User: The target is a 3-keto-disaccharide hydrolase domain-containing protein from Planctomycetia.

Target sequence: MRLAACCLVAAVLGWTPGADAPGSDAPAPAGWIDLMKPEAWKKVDPGWIVTDRVSLDPEKATKLKAEKAAGGTIWVNGDKGRIADLYTRASFGDCDVHVEFMVAKNSNSGVKLQGVYEIQFIDRTPPKEPTGDSMGGIYPRADTTPNYHHIDKGIAPKANAGRPAGEWNTLDLTWRAPRFGADGKKSANAAVVRAVLNGQVIHENQELRTPTGNNYPKAETPTGPLMLQADHGPVAFRAVRIRPTK

Starting minibinder: SLLDRFRGLTEDEQDDIINALIDFLNANRPDDPELASLLHAYSKSRDPVRALARAVESLRDPRIRSKLRIALGEGESPAERARALREVGEIAR

Folding the sequences together gives this model.
């Protein structure tokens, strides 16, 4: 069943999704690059399960249940939910990104613009005050010594828009890469121009002064790969698309 | 060591212990500084067993550290490990 393909096409074109999508792989809309194929990525861990159906494991909500299926279009990050991350072969600057994802209970994942600016995917009881570690947040900066710890709170999403574990989320993201002058010095910060999670705006015109996480000391660049985090817990992706805009 | 004891358990036992700990931490005010460090160690580690063992050994309160060592693997039975988690909750209140 190709319900995901129908939803993806309708969402990208601004249509309300219906259950009418045929069982075909719809082509990406004009200007969009479909990343749900092995050749899009530098390395695809052999542990990725390509399936037509995924759910929480009925015996353990902390795991996803999926079986390999011919013609499947959903990628699940293995039996244990800890396999190597995905980095695109191509590098991107300014872009639009569309991601449809599911996490198991207590799991976390994320998407990184240019490999170093993370939007957090997580299933966790929300704190009283959301942070960048909340679902859809711009991830905090972190040091690794003596143990991995956040050194700030990152940037909280404007809304608690995440769906429960085992349900599909849709993230639509407009990204501006950092700018550099002729002297090589940064002349403008990177920005999440707009992020919409499950139909709710979670970021708007939000500048990032540095990379996120323990990448924050790294030199910034005008382009970099899109990264999907797969080594921190069970996650599934049913649609990942990118449209370069500069 | 705690790491050795934890790694000596089956993968299913490790998963059960880790998720019982995560559920406990979420229920007992995830904004508590000592307990929050364990959530951070777990959530961003490729090797959560090692990360949790190290984080527990770095805790400042020796009573909490001792009970969490039991909960993560020094306790021989599921009941002993579950009791140790309840005792951490009593200390942390």
């Amino acid at each position: 069943m190709r319900l995901a393909a129908c939803c993806l096409v309708a969402a990208v074109l601004g249509w309300t999704p219906g259950a009418d999508a045929p069982g075909s792989d719809a082509p990406a809309p004009a200007g969009w690059i479909d990343l749900m194929k092995p050749e899009a990525w530098k390395k695809v861990d052999p542990g990725w399960i390509v399936t037509d159906r995924v759910s929480l494991d009925p015996e353990k909500a902390t795991k996803l249940k999926a079986e390999k299926a011919a013609g499947g279009t959903i990628w699940v990050n293995g039996d244990k939910g800890r396999i190597a991350d995905l980095y695109t072969r191509a590098s991107f600057g300014d872009c639009d990104v569309h991601v449809e994802f599911m996490v198991a209970k207590n799991s976390n994942s994320g998407v990184k613009l240019q490999g170093v600016y993370e939007i957090q995917f997580i299933d966790r009881t929300p704190p009283k005050e959301p942070t960048g570690d909340s679902m859809g947040g711009i991830y905090p900066r972190a040091d690794t010594t003596p143990n991995y710890h956040h050194i700030d709170k990152g940037i909280a999403p404007k809304a608690n828009a995440g769906r429960p574990a085992g349900e599909w989320n849709t993230l639509d993201l407009t990204w501006r890469a950092p700018r550099f002058g002729a002297d090589g010095k940064k002349s403008a910060n990177a920005a999440v121009v707009r992020a919409v999670l499950n139909g709710q705006v979670i970021h708007e015109n939000q500048e990032l002064r540095t990379p996120t996480g323990n990448n924050y000391p790294k030199a910034e660049t005008p382009t970099g790969p899109l990264m999907l985090q797969a080594d921190h817990g069970p996650v599934a992706f049913r649609a990942v698309r990118i449209r370069p805009t500069k | 060591s705690l790491l050795d004891r934890f790694r000596g358990l089956t993968e299913d036992e490790q998963d059960d212990i880790i998720n019982a700990l995560i559920d406990f931490l979420n229920a007992n005010r995830p904004d508590d500084p000592e307990l929050a460090s364990l959530l951070h160690a777990y959530s961003k580690s490729r090797d959560p067993v090692r990360a949790l063992a190290r984080a527990v050994e770095s805790l400042r309160d020796p009573r909490i550290r001792s009970k969490l060592r039991i909960a993560l693997g020094e306790g021989e039975s599921p009941a002993e490990r579950a009791r140790a988690l309840r005792e951490v909750g009593e200390i942390a209140r």

Reply: All structures and binding outcomes here are computed predictions, and none has been measured.

User: What does Ile22→Tyr/Tyr42→Trp do to the binder?

Reply: It is predicted to be harmless but no help, so the starting design remains the parent. Position 22, in helix 2, rests against target Asn106 with either side chain. In helix 3, Tyr42 hydrogen-bonds to target Arg82, while tryptophan packs against that arginine and bonds to it through the backbone. The larger rings seem only to rework existing contacts.

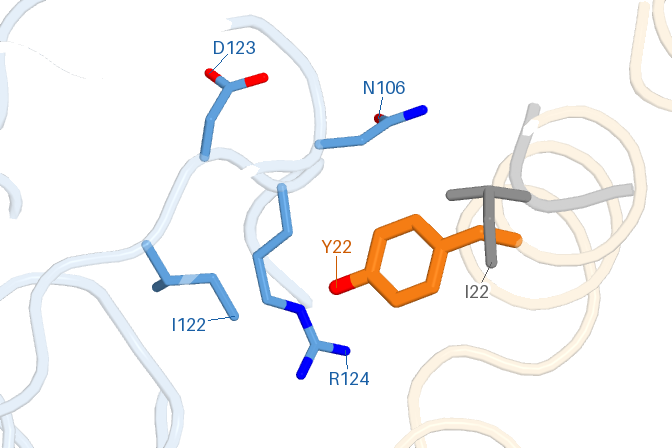
Ile22→Tyr, with the old side chain gray, the new one orange, and target Asn106, Ile122, Asp123 and Arg124 blue. The close-ups each come from a single predicted structure, whose polar contacts are dashed; the description keeps to bonds found in a majority of the models.

User: What about Asp15→Val/Arg46→Met?

Reply: This variant is predicted to bind far worse. In the parent, Asp15 in helix 2 only grazes target Lys63, and loop residue Arg46 has no consistent partner. The variant cannot be placed reliably, and those sparse contacts do not explain the loss.

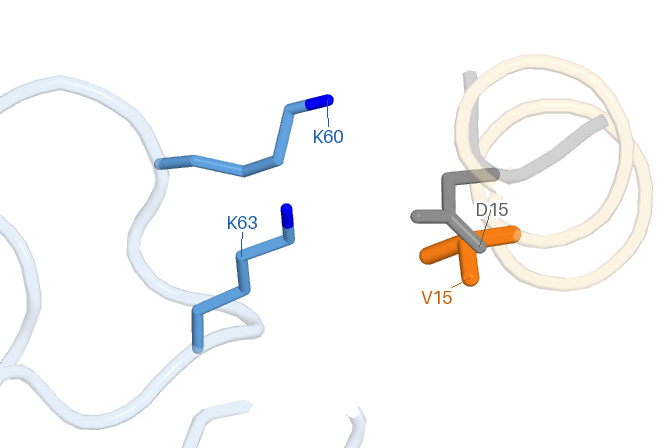
Asp15→Val beside target Lys60 and Lys63.

User: And Asp23→Phe/Asn26→Phe, both in helix 2?

Reply: The pair is predicted to be very harmful, leaving no dependable binding mode. Asp23 forms a salt bridge with target Lys105 and a hydrogen bond with Asn106, while binder Asn26 brushes target Asn106, Arg124 and Thr125. Phenylalanine offers neither charge nor polar groups, so it probably suits this patch poorly.

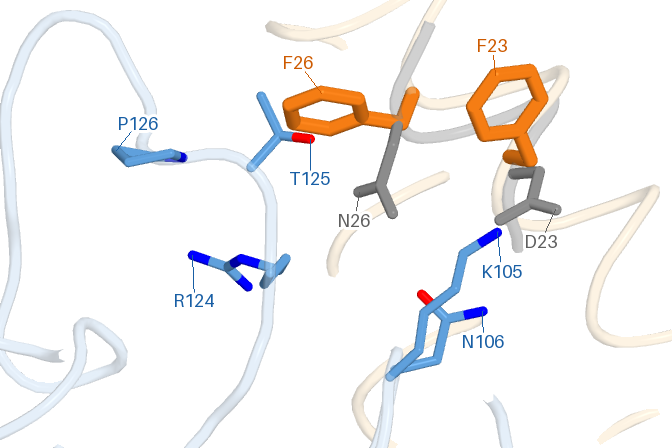
Asp23→Phe/Asn26→Phe overlaid on the parent's pose, near target Lys105, Asn106, Arg124 and Thr125.

User: How does Asp23→Glu/Ser45→Tyr fare?

Reply: It is predicted to bind worse, with an uncertain placement. Glutamate keeps the charge, but its extra length may misalign the bonds to target Lys105 and Asn106. Alternatively, tyrosine may fit badly in the binder loop, where Ser45 lightly touches target Arg82.

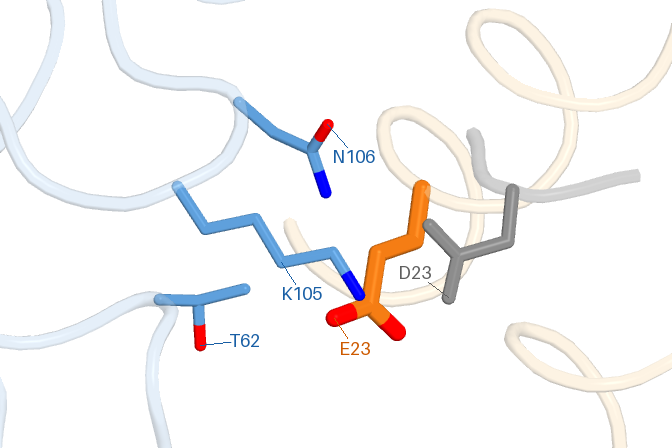
Asp23→Glu with target Thr62, Lys105 and Asn106.

User: What happens with Asn19→Tyr/Asn26→Ala?

Reply: Binding is predicted to be far worse, and no convincing complex emerges. Asn19, in helix 2, lies against target Thr62 and hydrogen-bonds to Asn106. A bulky ring may not fit there, though removing the binder's Asn26 amide could also matter.

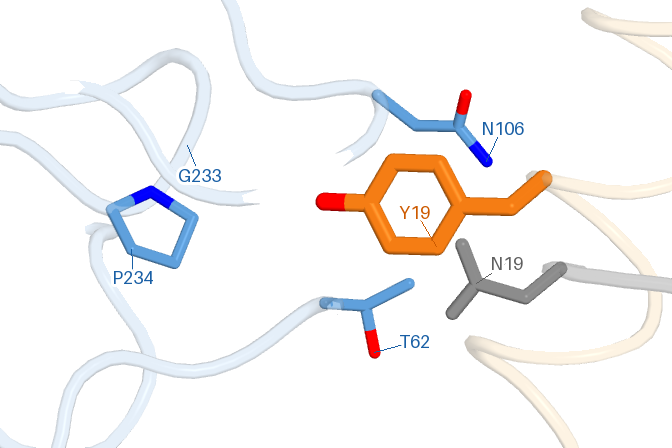
Asn19→Tyr among target Thr62, Asn106, Gly233 and Pro234.

User: And Asp15→Ile/Asp23→Met?

Reply: These mutations are predicted to be very harmful, and the binder's position becomes unclear. Both replace acids near target lysines with hydrophobic groups. Methionine cannot keep Asp23's salt bridge to target Lys105, a plausible cause that this pair does not isolate.

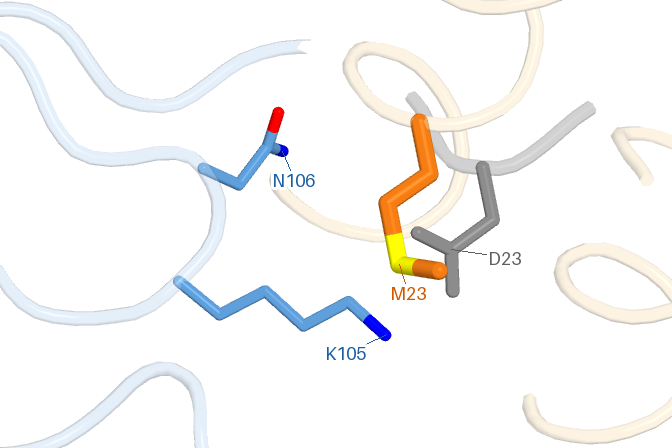
Asp23→Met next to target Lys105 and Asn106.

User: What does Ile22→Leu/Asn26→His give?

Reply: It is predicted to bind far worse, with no trustworthy pose. Both original residues touch target Asn106, Asn26 only lightly. Position 22 tolerates tyrosine in the first round, whereas every variant replacing Asn26 fares badly, so suspicion falls on the histidine, without proof.

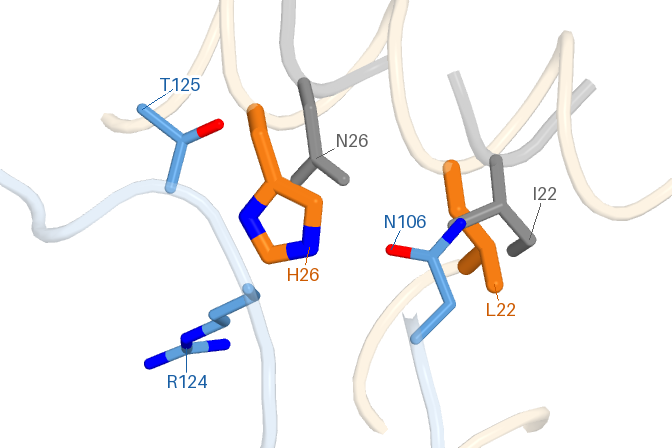
Ile22→Leu/Asn26→His near target Asn106, Arg124 and Thr125.

User: How about Arg29→Tyr/Pro30→Asp, further along helix 2?

Reply: This design is predicted to bind better and becomes the parent. Neither old residue holds a steady contact. Tyr29 now packs against target Arg124 and Pro127 and hydrogen-bonds to the Thr125 backbone, while Asp30 meets target Pro127 and bonds to the Lys128 backbone. Together they appear to anchor the helix on this target loop.

Elsewhere, binder Asn26 gains hydrogen bonds to target Asn106 and Thr125, and binder His40 gains one to target Asp133. Binder Asn19 loses its bond to target Asn106.

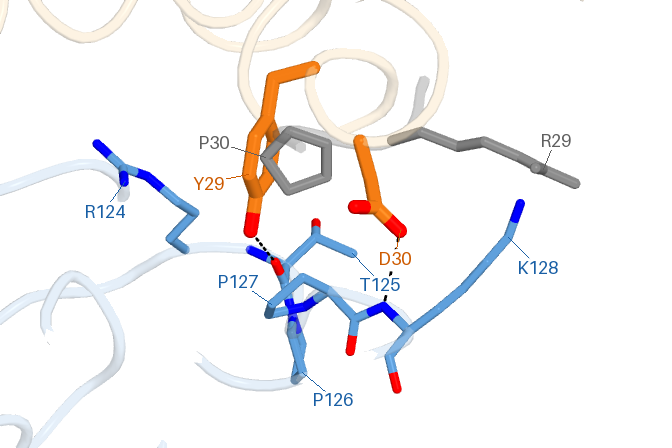
Arg29→Tyr/Pro30→Asp along target Arg124 to Lys128, with the old binder overlaid on the new pose.

User: What does Asn19→Asp do alone?

Reply: It is predicted to be helpful and is carried forward. Aspartate keeps the packing and hydrogen bond with target Thr62 and adds a salt bridge to target Lys60. Binder Glu11 also picks up a salt bridge with target Lys80. The likely benefit is a complementary charge with almost no change in shape.

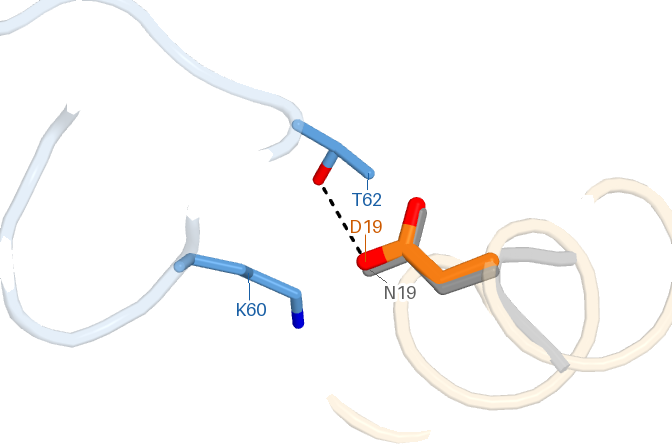
Asn19→Asp beside target Lys60 and Thr62.

User: And Ser43→Ala/Lys44→Ala/Ser45→Leu/Ala55→Gln?

Reply: The combination is predicted to bind better, making it the new parent. In helix 3, Ala43 gives up serine's hydrogen bond to target Arg124 but keeps a backbone bond to Asn108. Ala44 sheds lysine's polar network, including a salt bridge to target Glu118, yet stays against Tyr148 and makes a backbone bond to His232.

Target Tyr148 also gains packing from binder Leu45 and Ala41, and a hydrogen bond to its backbone from Gln55 in helix 4, which rests on target Asn147. Binder Arg46 now pairs with target Asp85, while binder His40 loses its bond to target Asp133. Enclosing Tyr148 may outweigh the lost bonds, but no single mutation can take the credit.

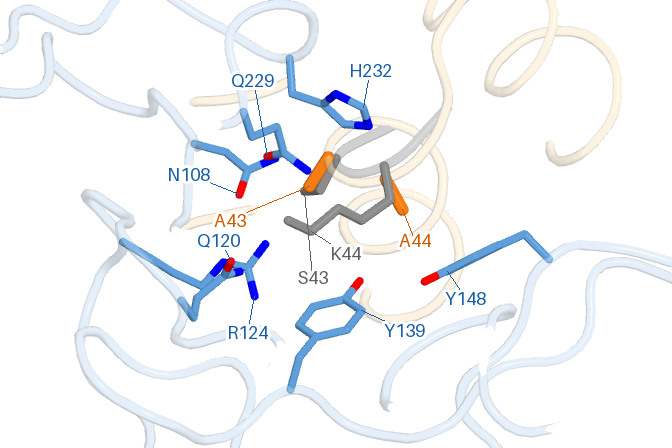
Ser43→Ala/Lys44→Ala amid target residues including Asn108, Arg124, Tyr148 and His232.

User: What about Ala27→Glu?

Reply: Predicted binding is about the same, so the parent stays. Ala27, in helix 2, has no stable partner, and glutamate merely skims target Thr125, apparently too peripheral to matter.

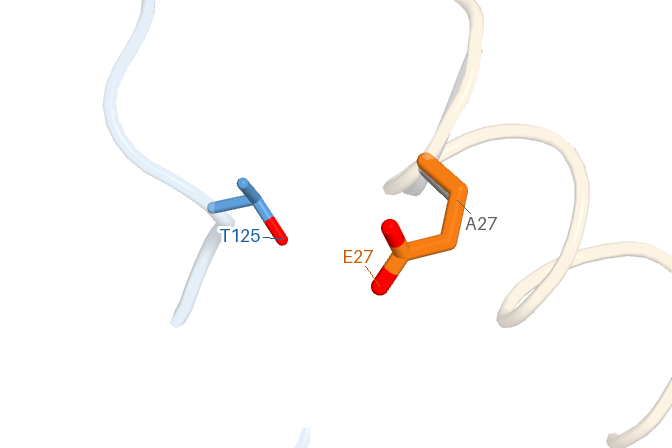
Ala27→Glu near target Thr125.

User: How does Asp30→Gly/Gln55→Glu compare?

Reply: It is predicted to bind far worse and finds no reliable pose. Glycine removes the side chain that meets target Pro127 and Lys128, and may loosen the helix. Glutamate lacks glutamine's hydrogen-bond donor, which the target's Tyr148 backbone may need. Either could be responsible.

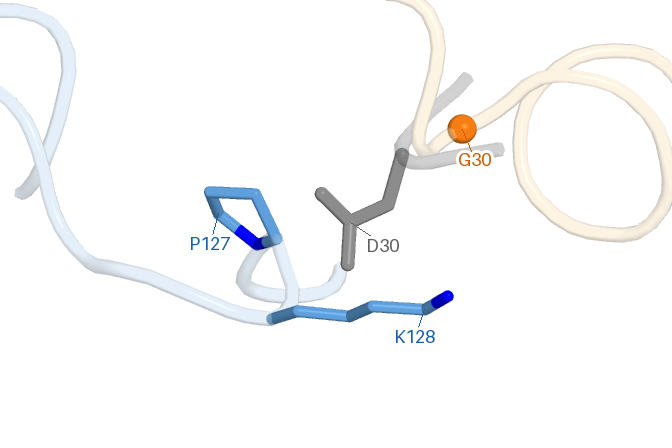
Asp30→Gly beside target Pro127 and Lys128.

User: And Ser58→Gly, in helix 4?

Reply: The mutation is predicted to be harmless, but brings no gain and is not kept. Serine's hydrogen bond to target Asn147 disappears with nothing replacing it, which suggests that it contributes little.

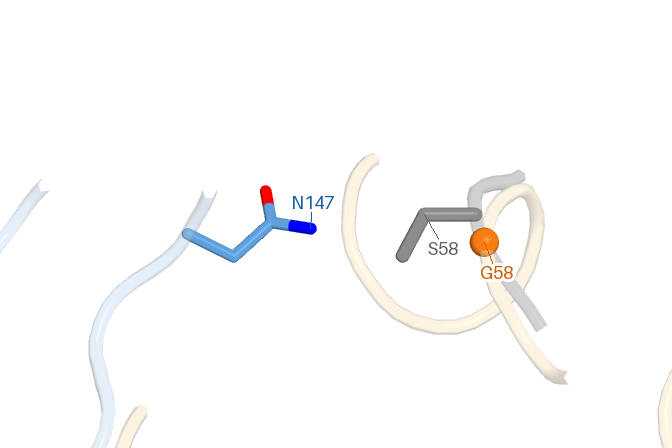
Ser58→Gly with target Asn147.

User: What comes of Gln55→Thr?

Reply: It is predicted to be very harmful. The shorter, branched threonine loses the contacts with target Asn147 and Tyr148. Binder Ala41 and Leu45 also come away from Tyr148, and Ala43 from target Asn108, although binder His40 regains its bond to target Asp133. Glutamine's reach seems to steady this whole region.

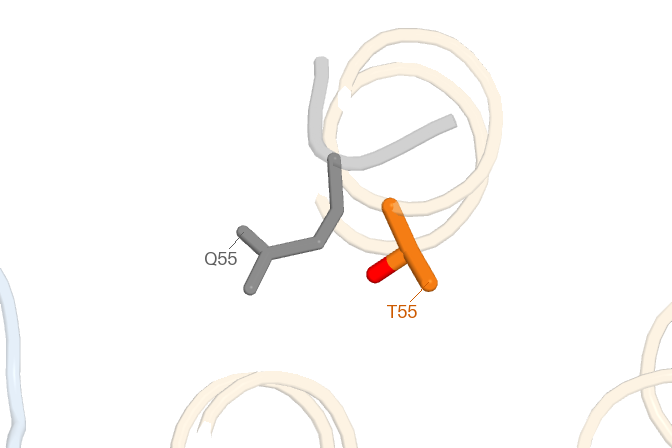
Gln55→Thr, with the old binder overlaid on the new pose and no target residue near enough to draw.

User: What about Tyr29→Arg/Asp31→Pro/Arg46→Ser/Ser58→Lys?

Reply: Far worse binding is predicted, with no settled placement. In the parent, Tyr29 holds target Arg124 and Thr125, Asp31 forms a salt bridge with target Lys128, and Arg46 pairs with target Asp85 and Asp231. All these side chains go, and proline may distort helix 2. Ser58's bond looks dispensable, though lysine there could bring its own cost.

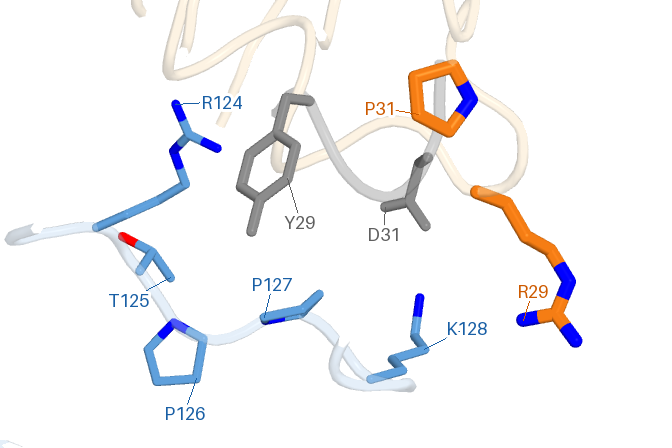
Tyr29→Arg/Asp31→Pro overlaid on the parent's pose, along target Arg124 to Lys128.

User: And Asp15→Phe/Ala41→Val/Ala43→Tyr/Arg46→Lys?

Reply: This variant is predicted to bind far worse, despite new packing. Phe15 lies across target Lys60, Thr62 and Lys63, Tyr43 reaches target Asn106, Ile122 and Arg124, and Val41 stays on target Tyr148. But binder positions 15, 19 and 46 lose salt bridges to target Lys63, Lys60 and Asp85, respectively, and Gln55 loses its bond to target Tyr148. Added bulk seems a poor substitute for these polar pairings.

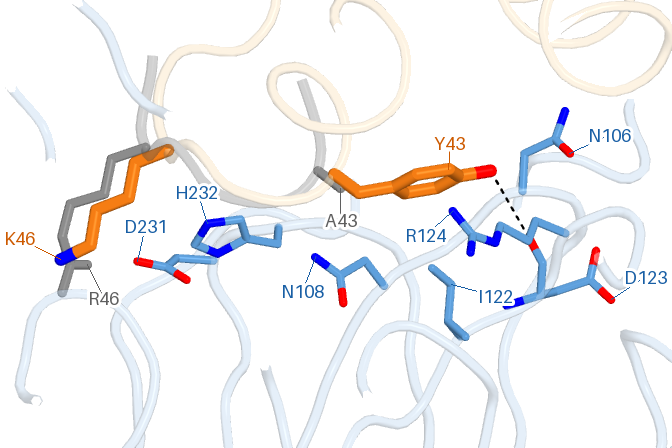
Ala43→Tyr/Arg46→Lys among target residues including Asn106, Asn108, Arg124, Asp231 and His232.

User: How does Tyr29→Arg/Asp30→Ile/Ala44→Arg/Gln55→Arg do?

Reply: The set is predicted to be very harmful, yielding no credible complex. It replaces the binder's contacts with the target's Arg124 to Lys128 loop and puts long, charged side chains at two positions beside target Tyr148. Both patches may suffer, but their shares cannot be separated.

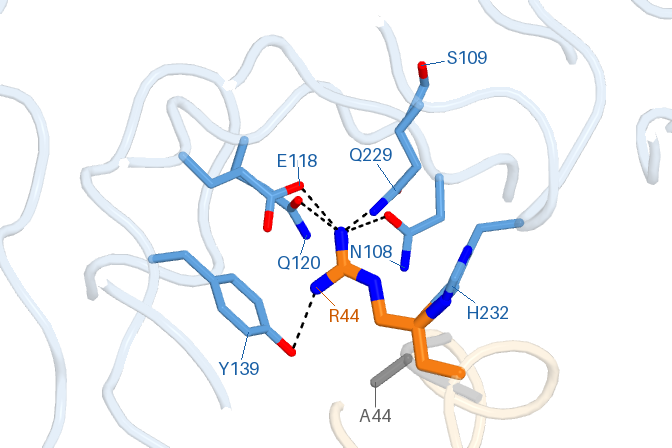
Ala44→Arg near target residues including Asn108, Glu118, Tyr139 and His232.

User: What does Leu39→Arg/Gln55→Glu do?

Reply: It is predicted to bind far worse, and its pose is unresolved. Leu39, in helix 3, leans on target Arg124, which could repel another arginine. Gln55→Glu also appears in an earlier poor variant, but neither round isolates it.

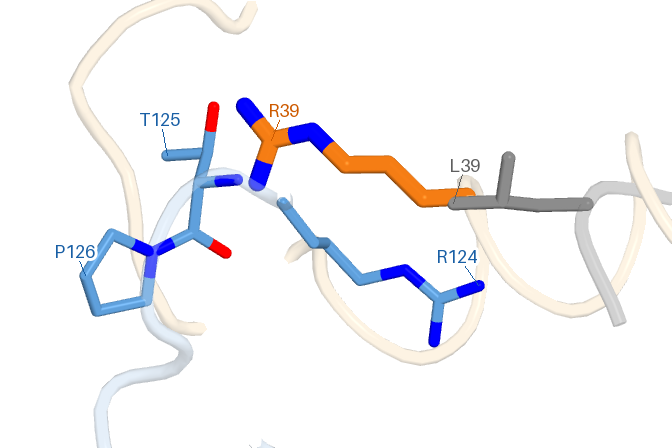
Leu39→Arg overlaid on the parent's pose, beside target Arg124, Thr125 and Pro126.

User: Which design is best overall?

Reply: The one carrying Asn19→Asp/Arg29→Tyr/Pro30→Asp/Ser43→Ala/Lys44→Ala/Ser45→Leu/Ala55→Gln. It is predicted to bind far better than the start, with a confidently modelled interface.

Its sequence: SLLDRFRGLTEDEQDDIIDALIDFLNANYDDDPELASLLHAYAALRDPVRALARQVESLRDPRIRSKLRIALGEGESPAERARALREVGEIAR

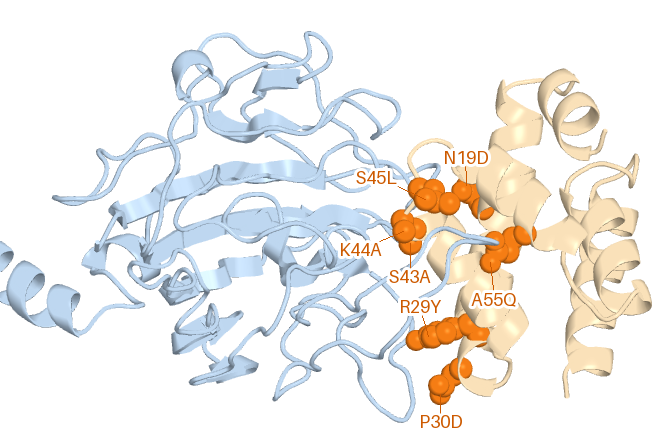
The whole final complex, with the target pale blue, the binder pale orange and side chains that differ from the start as orange spheres.

User: What does this target want from a binder?

Reply: The predictions favor acids along helix 2 facing the target's lysines: binder Glu11 with Lys80, Asp15 with Lys63, Asp16 and Asp19 with Lys60, Asp23 with Lys105, and Asp31 with Lys128. Only Asp19 is tested alone. They also favor binder Asn26, Tyr29 and Asp30, which combine packing with hydrogen bonds to the backbone of the target's Arg124 to Lys128 loop.

Around target Tyr148, the preferred binder has small alanines at 41 and 44, leucine at 45 and a long, neutral glutamine at 55, with Arg46 pairing with target Asp85 and Asp231. Binder positions 22, 27, 42 and 58 show some tolerance. The predictions argue against shortening Gln55 and, less directly because the mutations come in groups, against charging that position, replacing Asn26, or trading salt bridges for hydrophobic bulk.